A protein surface that mixes exposed nonpolar side chains with charged groups and open backbone poses a double problem: a binder must cover the greasy parts while compensating the polar groups for the water it displaces. The anti-sigma factor antagonist from Pseudomonadota presented such a surface to a 121-residue nanobody. All structures and binding outcomes described here were computed, and none was measured experimentally.

Target sequence: MELRTEESGEVLTLSPRGRIDHTNCDQFLAAIQPHVDRCGGAGVQLVFDLSELEYISSAGLRCFLMAAKQVKPRGGTVAVAAMNPIVHEIFEISRFHLVFPIFATVSEALEQLSRQAPTQGRS

Starting nanobody: DVQLQESGGGSVQAGGSLTLSCTASGLISSNYYFGWYRQAPGKERELIATIWNGGITNYKDSVQGRFIITRDNTGDNTKSTVTLQMNRLKPEDTAVYYCNTRNGFTGKETWGQGTRVTVSS

Backbone model:
Amino acid sequence: MELRTEESGEVLTLSPRGRIDHTNCDQFLAAIQPHVDRCGGAGVQLVFDLSELEYISSAGLRCFLMAAKQVKPRGGTVAVAAMNPIVHEIFEISRFHLVFPIFATVSEALEQLSRQAPTQGRS
Amino acid sequence: DVQLQESGGGSVQAGGSLTLSCTASGLISSNYYFGWYRQAPGKERELIATIWNGGITNYKDSVQGRFIITRDNTGDNTKSTVTLQMNRLKPEDTAVYYCNTRNGFTGKETWGQGTRVTVSS
């Protein structure tokens, strides 16, 4: 499991690759924690780009929930984007779609989380 | 498929309040998010408020603190009602207001036909 990070304006994008399960979820949580600490209080929003995430277990889902529980009280948002059908089904069965804004693409998430998000992003 | 019906528009004096309502039907799952947009005469349509599952909201700065978006969670995944409470209205809030919803997995978008709000000085 690899993790890429990218900042775009006031949105921090975290892009895990591979799988997140009980064997690596503590490593994943430790890797994201510094980024979670920066979100909410300064207006920085958190997006998980799941386009390269192949699988997630219930232990992995808990890491996402723990991130939301830290960011939401600070007034921030934790969103997920670009899930494959397997991961999306796991999120829906676990009712995590009630916890997280879900977007079809990272671009859509960036538009909707901007405080001045354009309804037309192209010219 | 998904259908949206807005209501609650009308005329009001500056400083007044209005409540807009958007009733959605034909939702396939609970994985939809809603937005209110507005279009003033001669201007482009702009997003002013968004609400996601679980009641998470985002507002454009020009309406922050004056407008409140809420979502009725009835437990029926095929229907939802979204409300925009507009307080301390100004003449520059005059616009046609559109409800919009989008499927969070597919990105498929549905628009209402709009409801007119006029704020007189």

Numbering is sequential along each chain and follows no antibody scheme. In the starting model, the nanobody's three binding loops (CDR1 to CDR3) gathered around the target loop running from Pro101 to Ala104 and reached the neighbouring helices. Each variant was made from, and compared with, the best design so far, termed the parent. Substituted residues always belong to the binder.

## Variant 1

Asn31 to Leu, Tyr59 to Gln and Gly104 to Phe were combined. Asn31 had hydrogen-bonded to target His88, Tyr59 had grazed Arg115, and Gly104 had shared a backbone hydrogen bond with target Ala104. The variant was predicted to engage the target far less tightly than the parent. No reliable pose emerged, although crowding at position 104 was a plausible cause.

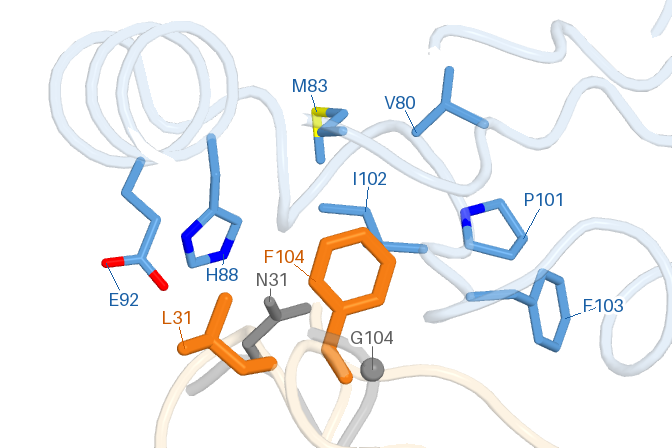
Gly104 to Phe and Asn31 to Leu are overlaid on the parent's pose near target His88 and Phe103, with old side chains gray, new ones orange and target residues blue. The close-ups each come from a single predicted structure, whose polar contacts are dashed; the text follows the consensus of the predictions, so the two can differ.

## Variant 2

Gly104 to Met and Thr106 to Val altered two CDR3 residues that had met target Ala104, the threonine only lightly. Against the parent, the computed result was far worse. The binder could not be placed with confidence, perhaps because a side chain at position 104 kept the two backbones apart.

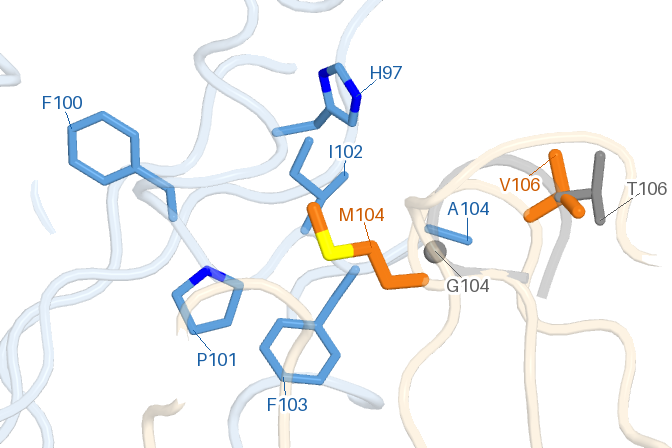
Gly104 to Met and Thr106 to Val are overlaid on the parent's pose near target Phe103 and Ala104.

## Variant 3

Ser29 to Asn and Gly107 to Asn changed peripheral residues, the first having brushed target Glu92 and the second Ala104 and Glu108. This binder was expected to stick far less well than the parent. Its pose was uncertain, and such faint original contacts did not explain the loss.

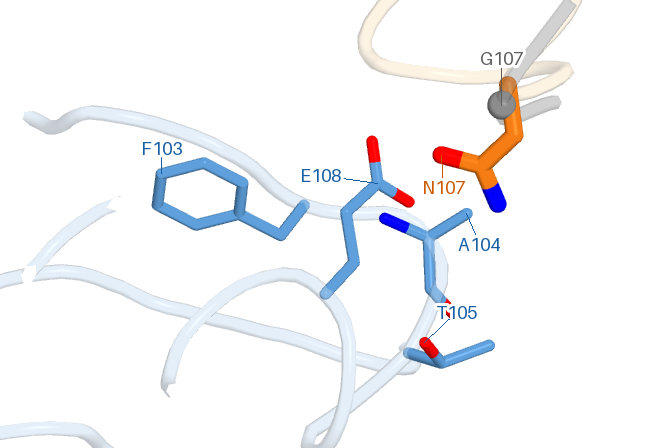
Gly107 to Asn is overlaid on the parent's pose near target Ala104 and Glu108.

## Variant 4

Tyr33 to Met accompanied Asn53 to Val. Tyr33 had rested against target Phe103 and Gln112 and hydrogen-bonded to Glu108, while Asn53 had bonded to the target's His97 backbone and touched Leu98. Modelled engagement was less tight than the parent's. No dependable pose was found, but neither new side chain can form the original hydrogen bonds, which may have contributed.

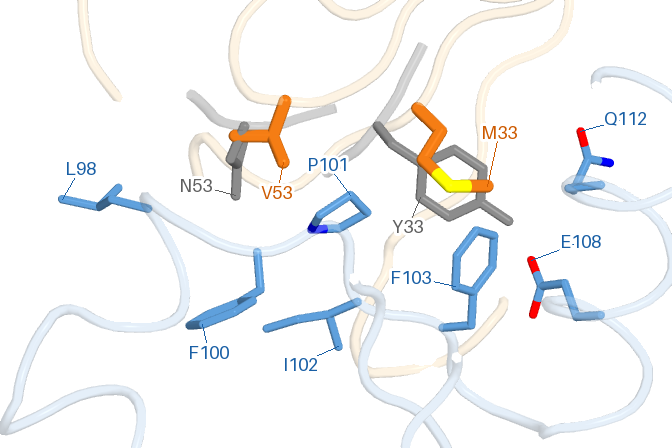
Tyr33 to Met and Asn53 to Val are shown with target Leu98, Phe103 and Glu108.

## Variant 5

Asn58 to Leu, Arg102 to Trp and Phe105 to Ser came together. On the target, the old residues had respectively bonded to the backbone of Gln112 and Ser114, formed a salt bridge with Glu108, and covered Pro85 and His88. The prediction was far worse than for the parent. Without a credible pose, the lost charge pair and aromatic cover remained only candidate explanations.

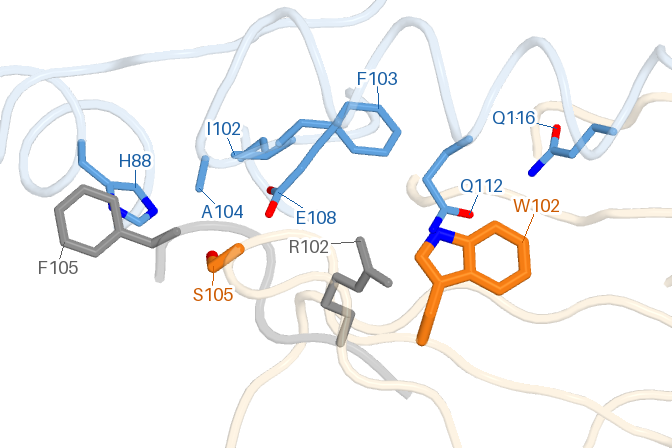
Arg102 to Trp and Phe105 to Ser are shown with target His88 and Glu108.

## Variant 6

Tyr33 to Phe, Trp52 to Gly and Gly107 to Asp were made next. Trp52 had spanned target Pro101, Phe103, Gln112 and Leu113, while Tyr33 had bonded to target Glu108 and Gly107 had skimmed it. The binder was predicted to stick far less well than the parent. Its placement was unresolved; glycine may have left a cavity, and aspartate may have repelled Glu108.

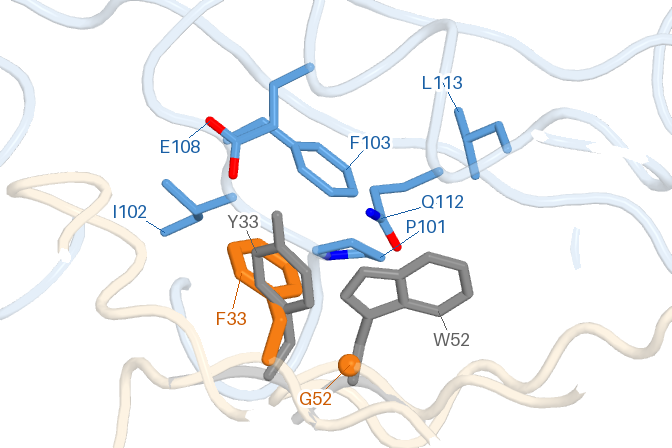
Tyr33 to Phe and Trp52 to Gly are overlaid on the parent's pose near target Pro101, Phe103 and Glu108.

## Variant 7

Ile56 to Tyr, Gly104 to Asn and Phe105 to Met replaced residues that had contacted, in turn, target Pro101, the Ala104 backbone, and Pro85 with His88. Predicted engagement was far weaker than the parent's. No trustworthy pose separated the three effects, although loss of the glycine was again suspect.

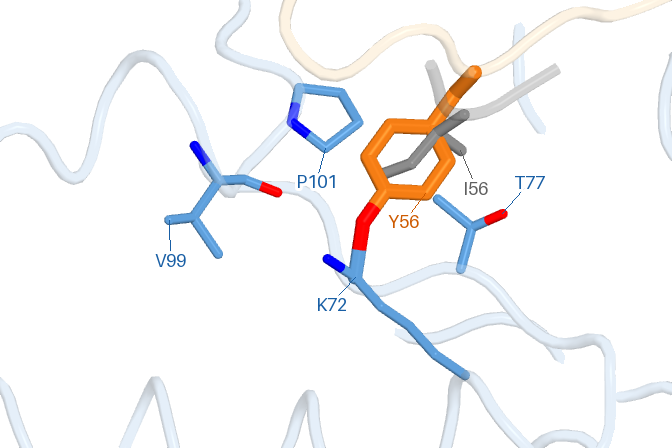
Ile56 to Tyr is shown with target Lys72, Thr77 and Pro101.

## Variant 8

Tyr59 to Val and Gly104 to Ala affected a marginal contact with target Arg115 and the site of backbone pairing. Relative to the parent, the computed outcome was far worse. The pose was indeterminate. Because Tyr59 made so little contact, even a methyl group at binder position 104 may have been excessive, though a structural role for the tyrosine was not excluded.

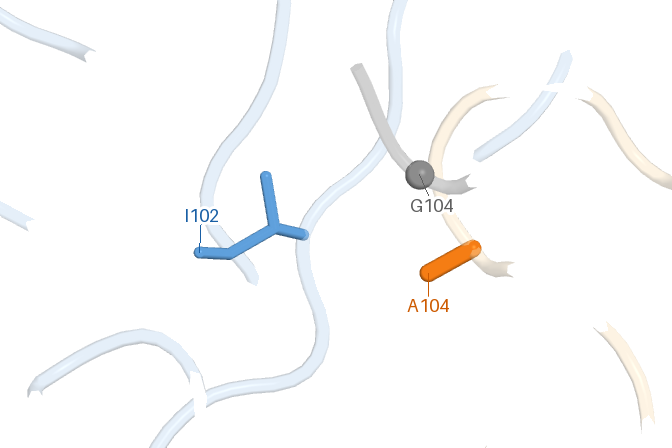
Gly104 to Ala is shown beside target Ile102.

## Variant 9

Ser30 to Met and Asn58 to Glu replaced hydrogen-bonding partners of target His97 and of the Gln112 and Ser114 backbone, respectively. The variant was expected to adhere far more weakly than the parent. It had no reliable pose. A carboxylate near backbone carbonyls could have been unfavourable, as could losing the serine hydroxyl.

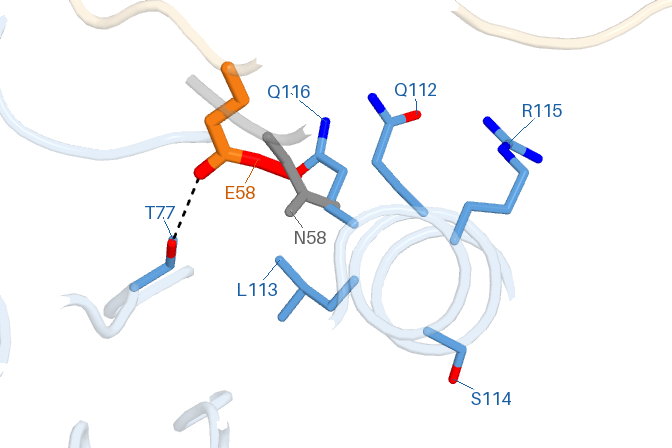
Asn58 to Glu is shown with target Gln112, Leu113 and Ser114.

## Variant 10

Asn31 to Trp, Asn53 to Ile and Gly104 to Trp altered residues hydrogen-bonded to target His88, His97 and Ala104, respectively. This binder was modelled as engaging far less tightly than the parent. No convincing arrangement was obtained, possibly because nonpolar bulk disturbed three polar contacts at once.

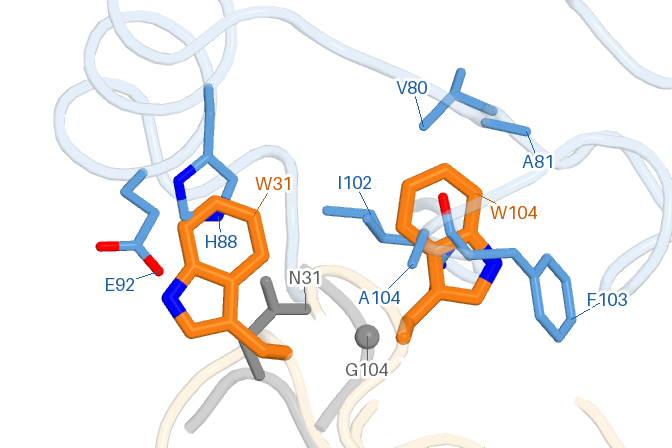
Gly104 to Trp and Asn31 to Trp are overlaid on the parent's pose near target His88 and Ala104.

## Variant 11

Trp52 to Val, Ile56 to Tyr and Phe105 to Tyr were combined. Trp52 had covered the patch around target Pro101 and Phe103, Ile56 had touched Pro101, and Phe105 had lain against Pro85 and His88. Compared with the parent, the prediction was far better, and all three substitutions were carried forward.

Val52 still met target Pro101 and Phe103 but gave up Gln112 and Leu113. Binder Thr50 now packed against Gln112, while Tyr56 reached target Gln45, Thr77 and Leu113 and hydrogen-bonded to Gln45. Tyr105 retained target His88. The wider reach of CDR2 may explain the gain, though no substitution was isolated. Tyr56 had also appeared in variant 7, so its effect apparently depended on, or was masked by, its companions.

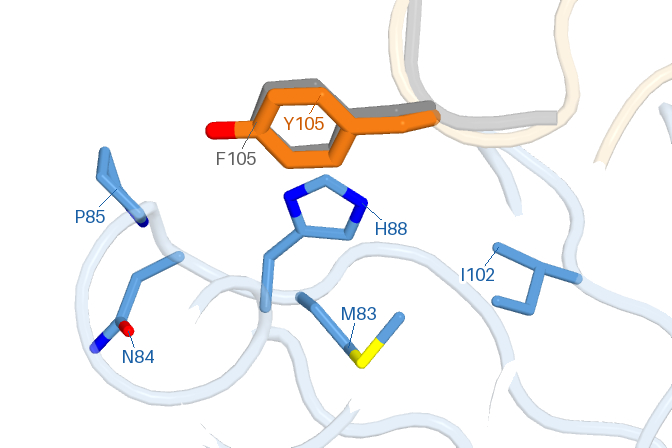
Phe105 to Tyr is shown with target Pro85 and His88.

## Variant 12

The new parent received Tyr33 to Leu and Tyr59 to Phe. Tyr33 had retained its contacts with target Phe103, Glu108 and Gln112, whereas Tyr59 scarcely reached Arg115. The variant was predicted to stick far less well than the parent. Its pose was uncertain, but the more extensively engaged Tyr33 seemed the likelier source of the loss.

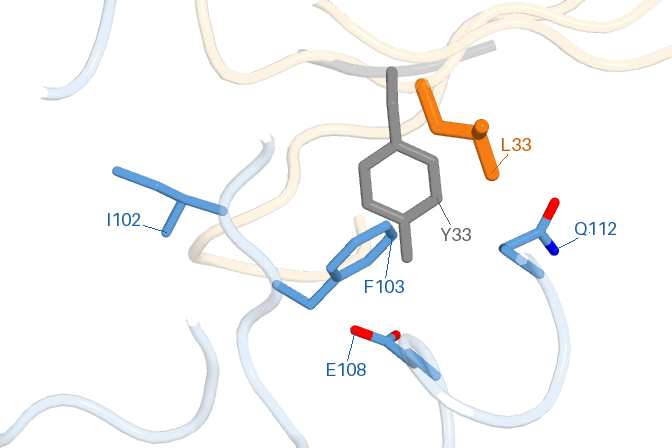
Tyr33 to Leu is shown with target Phe103, Glu108 and Gln112.

## Variant 13

Tyr33 to Phe and Tyr56 to Leu replaced tyrosines that had hydrogen-bonded to target Glu108 and Gln45, respectively. Computed engagement was far less tight than the parent's. New contacts could not be assigned; losing both hydroxyls, or the ring's reach at position 56, might have been responsible.

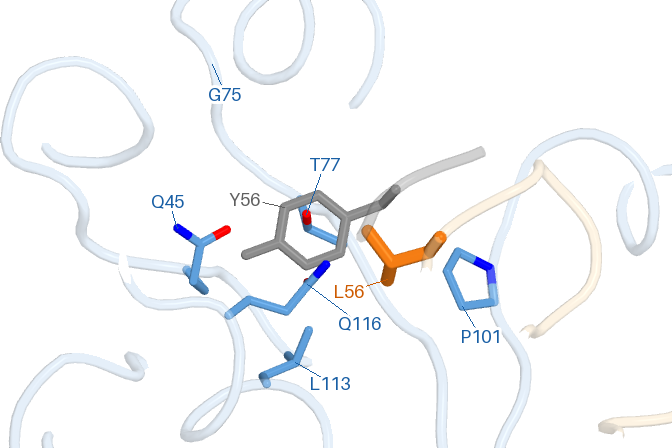
Tyr56 to Leu is shown with target Gln45, Thr77 and Leu113.

## Variant 14

Ser30 to Thr, Tyr56 to Trp and Gly104 to Thr followed. On the target, Ser30 had grazed His97 and Leu98, Tyr56 had met Gln45, Thr77 and Leu113, and Gly104 had paired with the Phe103 and Ala104 backbone. Against the parent, the modelled result was far worse. No secure pose was found, as with every earlier replacement of Gly104.

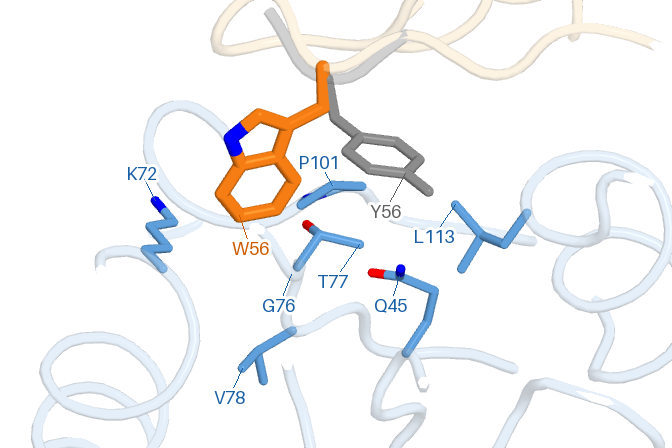
Tyr56 to Trp is overlaid on the parent's pose near target Gln45, Lys72 and Thr77.

## Variant 15

Tyr33 to Phe and Val52 to Ala changed two residues that had shared target Phe103, with Tyr33 also bonding to Glu108 and Val52 touching Pro101. The binder was expected to stick far more poorly than the parent. Its position was unresolved, and the missing hydroxyl, thinner nonpolar cover or both could have been the cause.

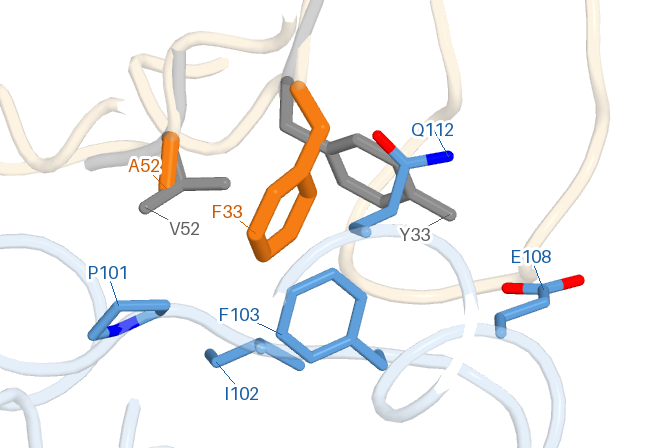
Tyr33 to Phe and Val52 to Ala are overlaid on the parent's pose near target Pro101, Phe103 and Glu108.

## Variant 16

Ser30 to Tyr, Asn53 to Leu and Asn58 to Leu were introduced together. Ser30 had brushed target His97 and Leu98, Asn53 had bonded to the His97 backbone, and Asn58 had bonded to the target backbone from Gln112 to Ser114 and touched Arg115. Predicted engagement was far weaker than the parent's. With no dependable pose, the loss could not be traced to any one substitution.

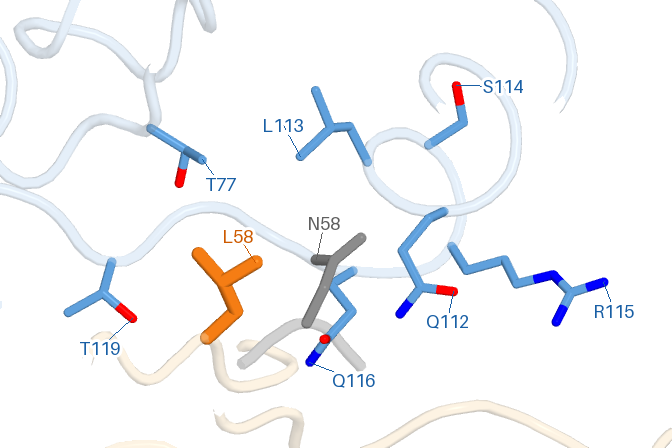
Asn58 to Leu is shown with target Gln112, Ser114 and Arg115.

## Variant 17

Val52 to Phe was paired with Asn58 to Leu. Val52 had rested on target Pro101 and Phe103, and Asn58 had bonded to the backbone from Gln112 to Ser114. The computed outcome was better than the parent's, and both substitutions were retained.

Phe52 kept the valine's partners, while Leu58 packed against target Gln112 and Leu113. Binder Tyr56 left Gln45, gaining contact with target Lys72 and Pro101 and a hydrogen bond to Thr77. Binder Thr50 lost its packing on Gln112, and Asn53 its bond to His97. Fuller nonpolar cover plausibly outweighed the lost hydrogen bonds. Leu58 had also occurred in variants 5 and 16, so the credit belonged to the pair.

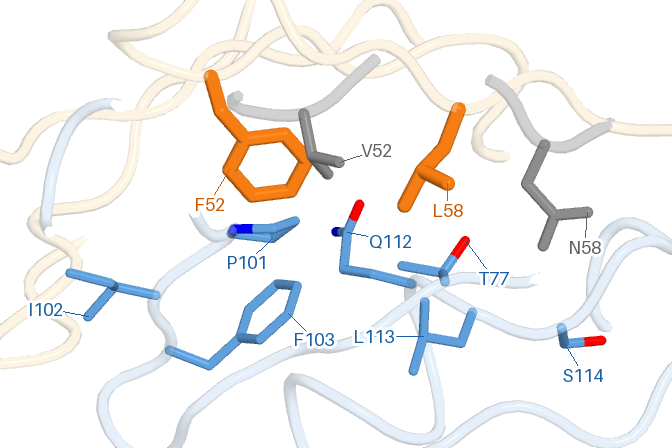
Asn58 to Leu and Val52 to Phe are shown with target Pro101, Phe103, Gln112 and Leu113.

## Variant 18

Tyr33 to Leu and Gly54 to Val were made in this parent, where Tyr33 lay against target Phe103 and Gln112 and Gly54 just reached Leu98. The variant was predicted to stick far less well than the parent. Leu33 kept Phe103 but lost Gln112, and Val54 packed against Leu98. Leucine probably bridged the target surface less well than tyrosine, although valine may also have strained CDR2.

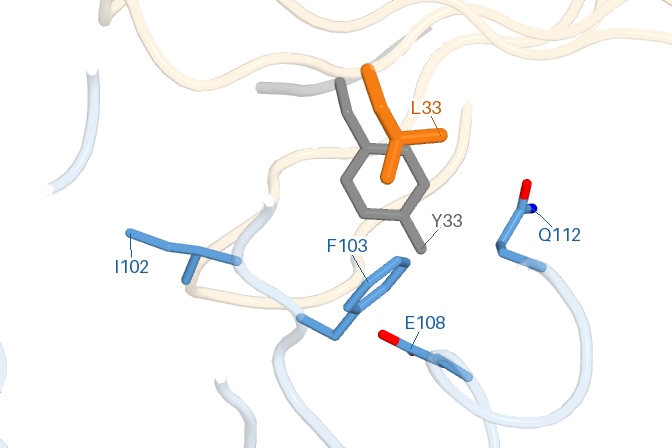
Tyr33 to Leu is shown with target Phe103, Glu108 and Gln112.

## The resulting design and its interface

Variant 17 was the best design overall, carrying Trp52 to Phe, Ile56 to Tyr, Asn58 to Leu and Phe105 to Tyr relative to the start. It was predicted to bind far better than the starting nanobody, although its interface was modelled with only moderate confidence.

Final sequence: DVQLQESGGGSVQAGGSLTLSCTASGLISSNYYFGWYRQAPGKERELIATIFNGGYTLYKDSVQGRFIITRDNTGDNTKSTVTLQMNRLKPEDTAVYYCNTRNGYTGKETWGQGTRVTVSS

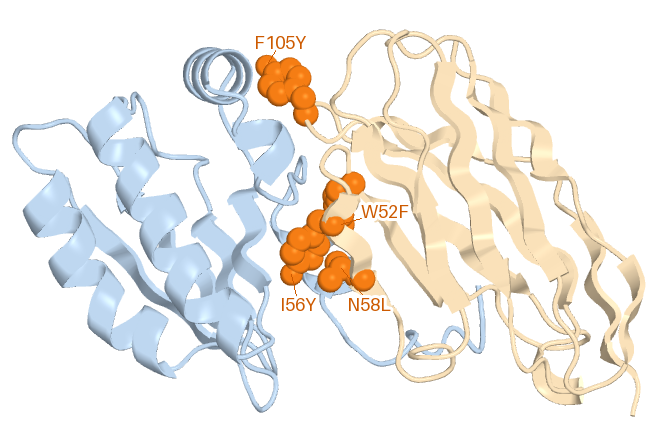
The final complex is shown with the target pale blue, the binder pale orange and side chains that differ from the start as orange spheres.

The predictions favoured an aromatic and aliphatic CDR2 face, with Phe52 over target Pro101 and Phe103, Tyr56 reaching Lys72 and Thr77, and Leu58 against Gln112 and Leu113. Binder Tyr33 bridged target Phe103 and Gln112, and Tyr105 covered His88. Polar contacts surrounded this packing: binder Gly104 paired with the target's Ala104 backbone, Arg102 formed salt bridges with Glu108 and Glu111, and Asn31 and Thr50 hydrogen-bonded to Glu92 and Gln112. Framework residues Lys60 and Asp61 held the target backbone around Ser114 and Arg115.

The predictions disfavoured every variant that replaced Gly104 or Tyr33, as well as those that shrank position 52 to alanine or glycine, made position 53 aliphatic or removed the ring at 105. Since substitutions always came in groups, these preferences remain inferences. Together they favoured a binder that keeps glycine for the close backbone approach, tyrosines at 33 and 56 and a positive charge facing the acidic helix, with substantial nonpolar side chains at 52 and 58.